# Designing a minibinder against pyruvate dehydrogenase E1

Target, the pyruvate dehydrogenase E1 component from Actinomycetes: MTSWEPAFAQDLEWTLLEALRELADPHGDSAYFRLTTRPVAQELAAVPEDPLLRERRREQVIAGGYRLSARPAAEDEVTLVGAGAIMTEVITAAARLESLGVRAGIVCLSSASKVFRSVQERGRVGQSRRSAIADELFPAAHPAPLVTVLDGHPHTLAFLAGVRGDRTRNLGVTEFGQASSVSQAHALHGIDTDSIVSAALDLVGR

Starting binder, 76 residues: MDDDDDDDDWDITLKRVGDKIVLRVEQYDDDDDSPDELKEIVLKLDDDGELKIVGPEEFYVKDLEDLREFLRFIFS

The site has two parts. A target strand, A31 to T36, pairs with the binder's first strand through backbone hydrogen bonds. Beside it, a target helix presents the hydrophobic L16, L17, L20 and L23 along with the acidic E13.

All structures and outcomes here are computed predictions, and none has been confirmed by experiment. Each candidate is compared with the baseline, the best design so far. Residues belong to the binder unless marked as the target's.

## 1. W10K and L14F

Together, W10K and L14F are predicted to diminish binding. In the baseline, both positions pair with the target strand, while W10 rests on target T37 and L14 nestles among target L16, L20, L23 and F33. The candidate cannot be placed reliably. Phenylalanine may crowd the pocket, but either substitution could be responsible.

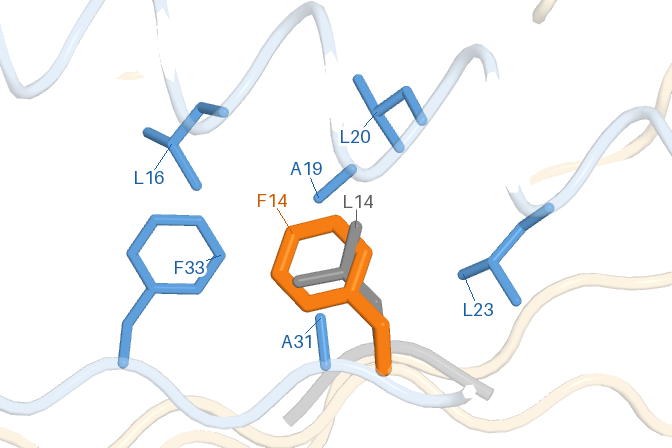
L14F is shown with the old side chain gray, the new one orange, and target residues including L16, L20, L23 and F33 blue. Throughout, dashed lines are the polar contacts of just the one model drawn; the text goes by what most predictions agree on, which may be fewer bonds.

## 2. D6E and R16E

The candidate with D6E and R16E comes out behind in the prediction. D6 only grazes target R38, whereas R16 hydrogen-bonds to the backbone of target L23 and A24 and lies against target P26. Glutamate cannot donate those bonds, which may explain why no dependable pose emerges.

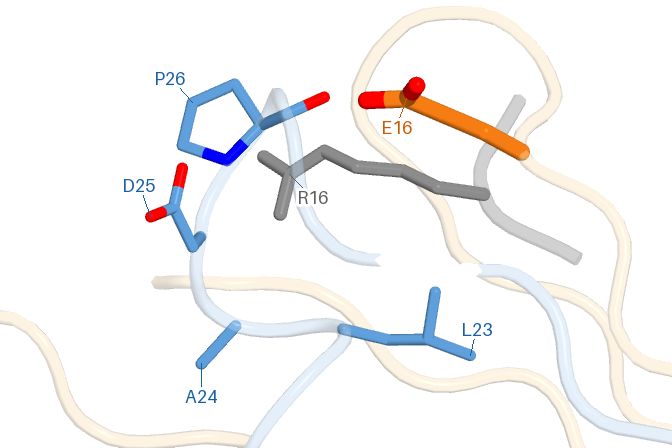
R16E is overlaid on the earlier pose beside target L23, A24, D25 and P26.

## 3. L43K and L51W

Predicted binding is reduced with L43K and L51W. Both leucines face target L20, L51 closely and L43 loosely. A charge or a bulky ring may suit this hydrophobic spot poorly, but the new pose is too uncertain to say.

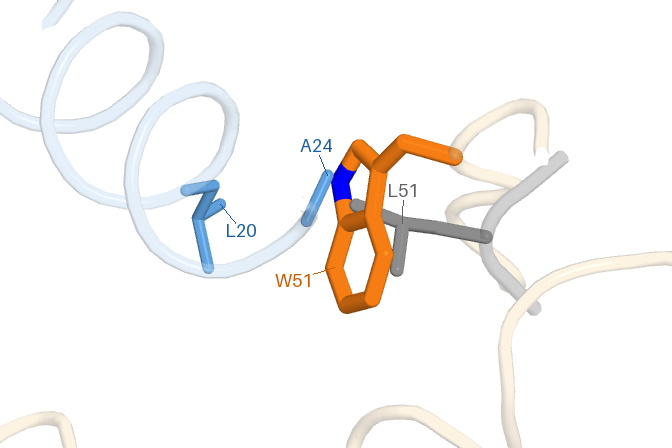
L51W appears with target L20 and A24.

## 4. W10L and L71N

W10L with L71N is predicted to be neutral, so the baseline stays. L10 keeps the backbone bond to target L35, and its side chain shifts from target T37 to L35. Strand pairing evidently does not require tryptophan. In the binder's helix, N71 gives up leucine's packing against target E13 and only brushes target L16.

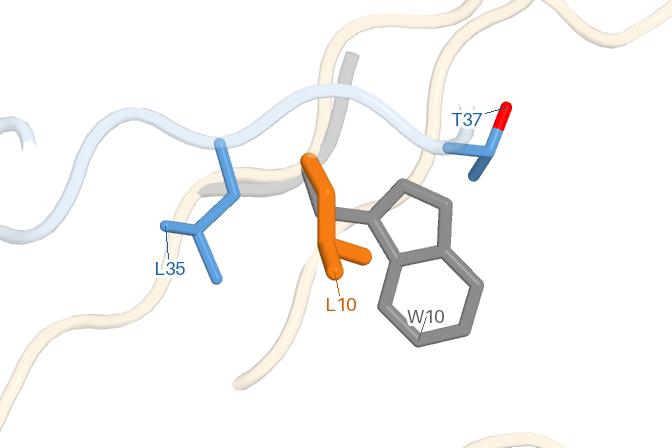
W10L appears with target L35 and T37.

## 5. R16F and R68K

R16F and R68K are predicted to be deleterious as a pair, and the binder's placement becomes uncertain. Lysine could in principle preserve R68's salt bridge to target E13, but phenylalanine cannot reproduce R16's side-chain hydrogen bonds. Position 16 is therefore the likelier cause, though it is not tested alone.

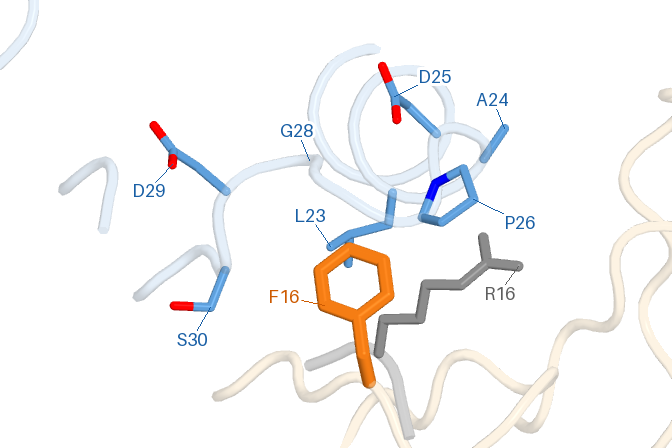
R16F is overlaid on the earlier pose near target L23, A24 and P26.

## 6. D5E

D5E leaves predicted binding unchanged and is not kept. D5, in the N-terminal loop, has no steady partner, and the longer glutamate just reaches target T37 and P39. Elsewhere, D6 gains a backbone hydrogen bond to target T37, while L71 loses contact with target E13.

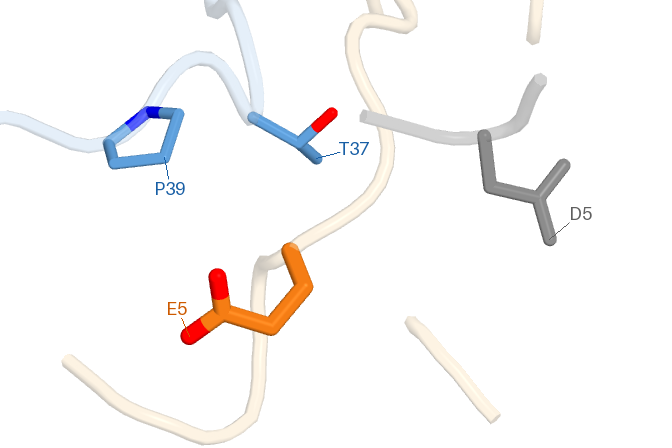
D5E appears near target T37 and P39, with the old binder laid onto the new pose.

## 7. D11E and K62R

D11E and K62R are predicted to boost binding, and both enter the baseline. E11 hydrogen-bonds to target Y32 and lies against it, as aspartate does. Position 62 has no steady target contact before or after, so the contacts do not explain the gain.

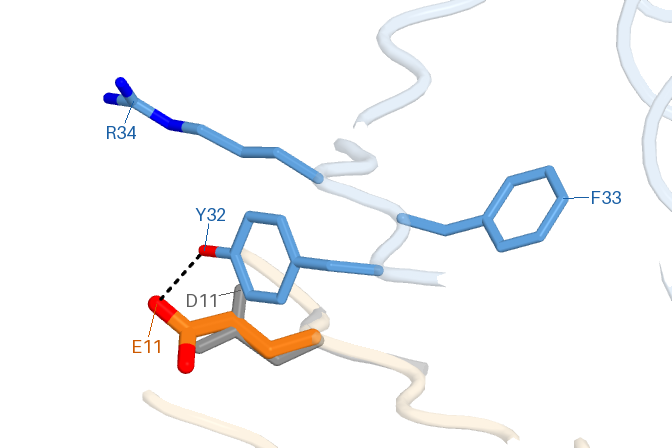
D11E appears with target Y32, F33 and R34.

## 8. D5Y and R16L

D5Y with R16L is predicted to be severely damaging. D5 merely skims target P39, while R16 bonds to the backbone of target L23 and A24, which a leucine side chain cannot do. Once again, replacing R16 coincides with an unreliable pose, although the tyrosine may contribute.

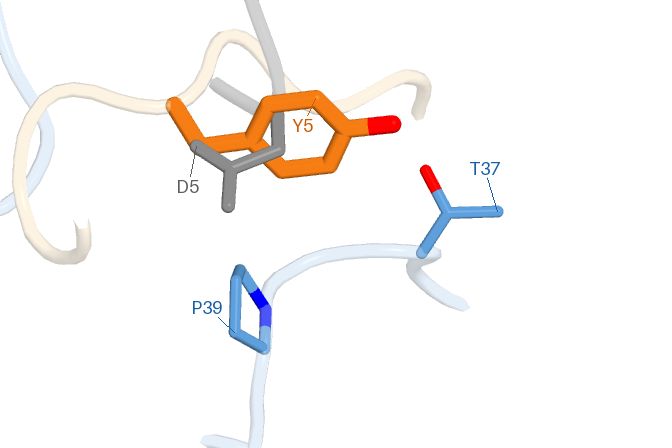
D5Y appears with target T37 and P39.

## 9. M1I

M1I comes out ahead in the prediction and is carried forward. Neither methionine nor isoleucine holds a steady target contact, so the effect is presumably indirect. L43 now packs against target L20, and D6 gains a backbone hydrogen bond to target T37, though that bond also appears without benefit in candidate 6.

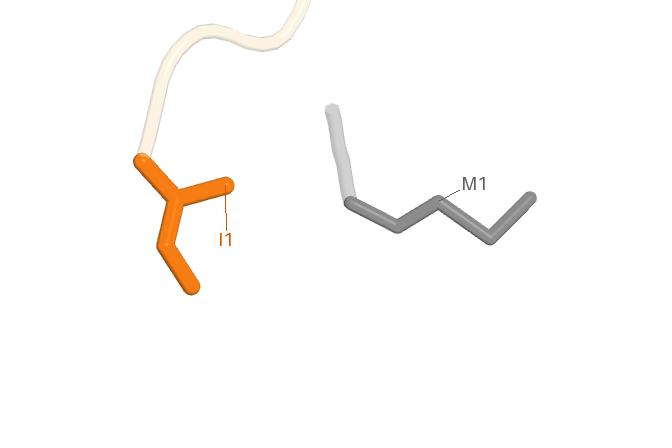
M1I is shown with the old binder laid onto the new pose and no target residue near enough to draw.

## 10. L23F and L64E

Combining L23F and L64E is predicted to diminish binding. Binder position 23 trades a light touch on target L20 for packing against target L16. L64 lies against target E13, W14 and L17. Glutamate there keeps the L17 contact, hydrogen-bonds to target W14 and forms a salt bridge with target R54, but sits near the like charge of target E13.

Elsewhere, L43 leaves target L20, and R62 loses a backbone hydrogen bond to target R21. The cause cannot be isolated, but new polar bonds clearly do not guarantee a better prediction.

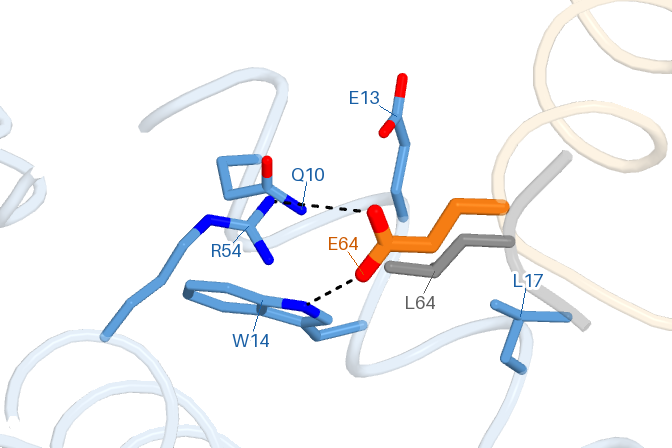
L64E appears with target E13, W14, L17 and R54.

## 11. D8R and L67V

Predicted binding is improved with D8R and L67V, and both join the baseline. R8 retains the backbone hydrogen bonds with target T36 and T37, and V67 still meets target E13, L16 and L17. F70 now reaches target L20 and L71 reaches target L12, while I12 loses its packing against target F33. The smaller valine may let the helices settle together, but neither substitution can be credited alone.

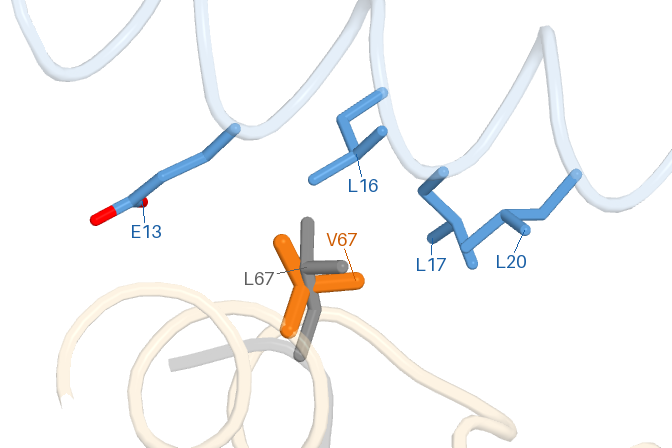
L67V appears with target E13, L16, L17 and L20.

## 12. L51I

L51I is predicted to be deleterious. Isoleucine still contacts target L20, and V61 joins it, but L43 and F70 both lose their hold on that residue. Branching closer to the backbone may disturb the fit of the whole cluster.

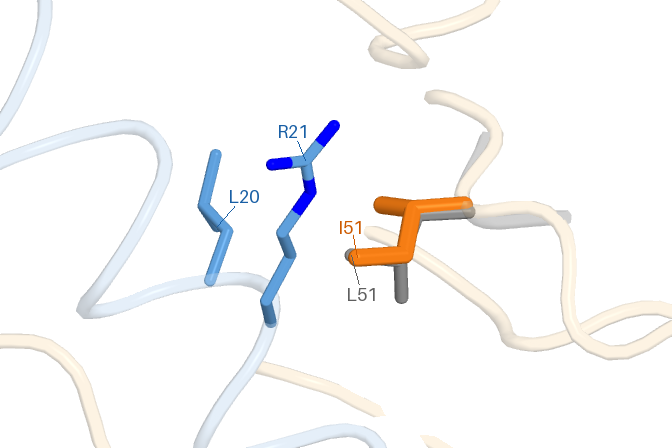
L51I appears with target L20 and R21.

## 13. D2W

D2W is predicted to be tolerated, with no gain, and is not adopted. Where aspartate has no steady contact, tryptophan lies against target L12 and T37. D6 also adds contacts with target T37, and D7 forms a salt bridge with target R38. Extra contacts from this loop need not improve the design.

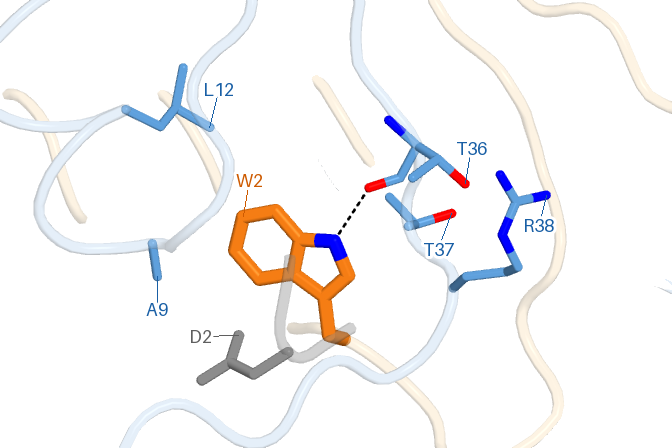
D2W appears near target L12, T37 and R38, with the old binder laid onto the new pose.

## 14. D31H

With D31H, predicted binding is unchanged and the baseline stands. This loop aspartate only grazes target G177, and histidine finds no lasting partner, which suggests a peripheral position.

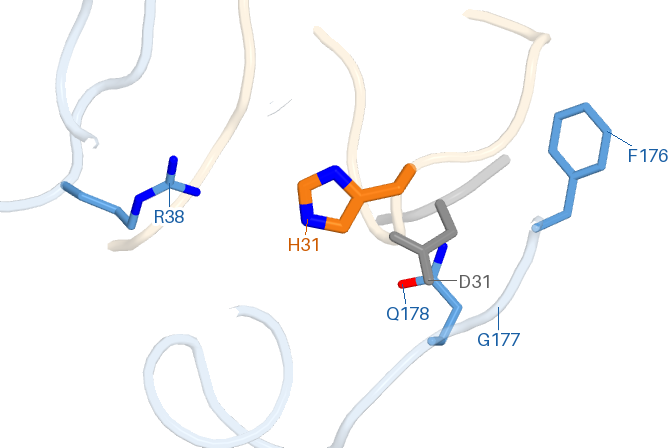
D31H appears with target R38, F176, G177 and Q178.

## 15. D31L and R68Q

The candidate with D31L and R68Q comes out far behind in the prediction. L31 remains peripheral, brushing target F176 in place of G177. Q68 still lies against target E13, but a hydrogen bond replaces the salt bridge, and R62 loses its bond to target R21. New contacts from D9 to target R34 and from D33 to target F176 do not compensate. The lost charge pair is a plausible cause, though D31L may share the blame.

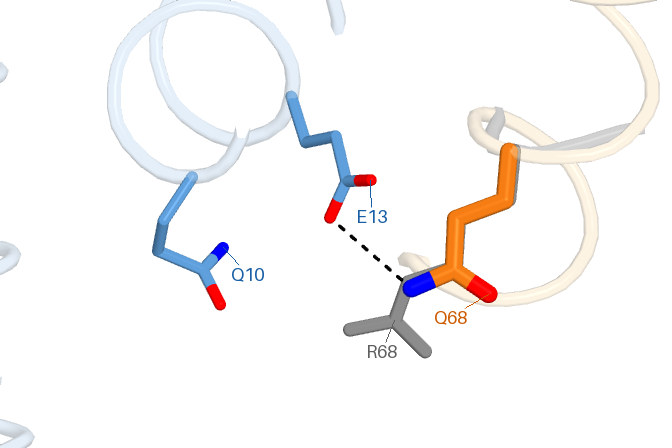
R68Q appears with target Q10 and E13.

## 16. D3M and L64D

D3M with L64D is predicted to be neutral, and neither is kept. Position 3 moves from skimming target P39 to packing against target T37. D64 retains only faint contact with leucine's partners, target E13, W14 and L17, and V67 loses target L16. The substitutions may offset each other, but the result cautions against blaming candidate 10 simply on an acid at position 64.

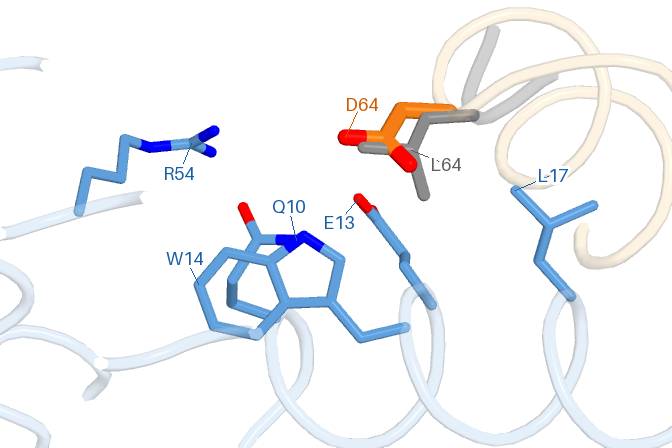
L64D appears with target E13, W14, L17 and R54.

## 17. L14Q

L14Q is predicted to diminish binding sharply. Leucine fills a pocket formed by target L16, A19, L20, L23 and F33, and its backbone pairs with target A31. Glutamine contacts only target L23 and S30, and the backbone bond disappears. R16 and L43 also lose their packing against target P26 and L20, respectively. A polar amide probably fits this hydrophobic pocket poorly, unsettling the strand as well.

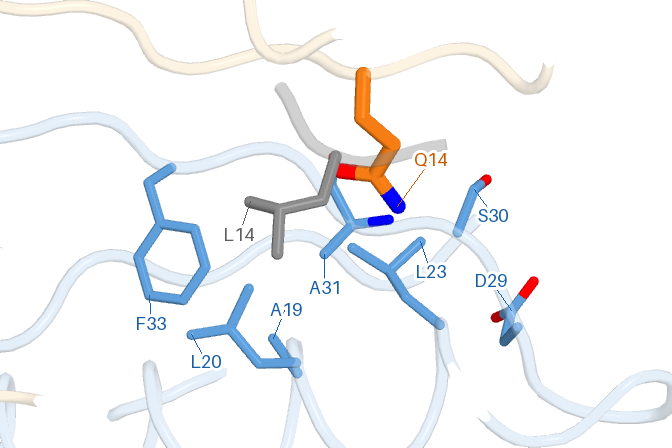
L14Q appears with target L20, L23, S30, A31 and F33.

## 18. D7E

D7E makes no appreciable difference to predicted binding and is not kept. Both acids rest against target R38, so the extra methylene brings no new partner.

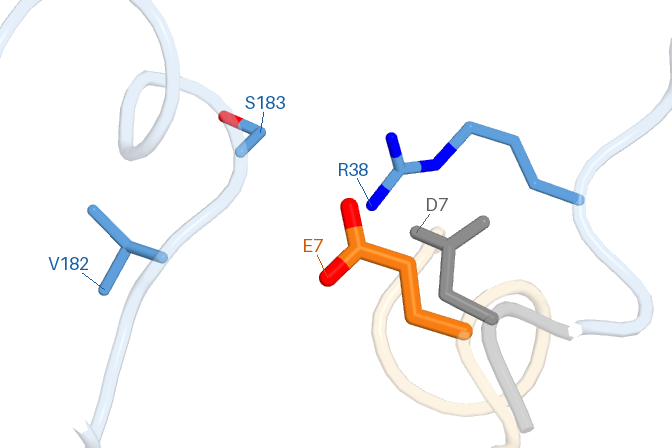
D7E appears with target R38, V182 and S183.

## What the target wants

The best design overall: IDDDDDDRDWEITLKRVGDKIVLRVEQYDDDDDSPDELKEIVLKLDDDGELKIVGPEEFYVRDLEDVREFLRFIFS

It carries M1I, D8R, D11E, K62R and L67V. It comes out far ahead of the starting binder in the prediction, with a confidently modelled interface.

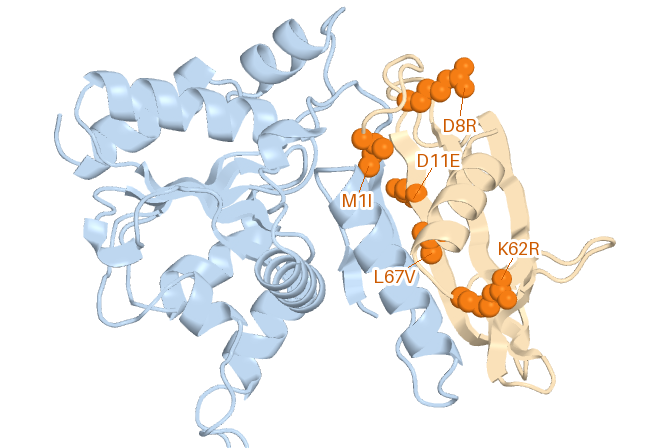
The final complex shows the target in pale blue, the binder in pale orange, and the side chains that differ from the start as orange spheres.

The predictions favor a binder whose backbone at positions 8, 10, 12 and 14 pairs with target T37, L35, F33 and A31, with E11 engaging target Y32. The clearest side-chain preferences are leucine at 14, in the pocket between the target's helix and strand, and leucine at 51, which joins L43 and F70 around target L20.

Paired substitutions suggest, less firmly, keeping arginine at 16 to bond with the target backbone, arginine at 68 to pair with target E13, and a compact hydrophobic residue at 67. The predictions argue against putting a polar side chain at 14, removing either arginine or disturbing the cluster around target L20. Added loop contacts alone do not reliably improve predicted binding.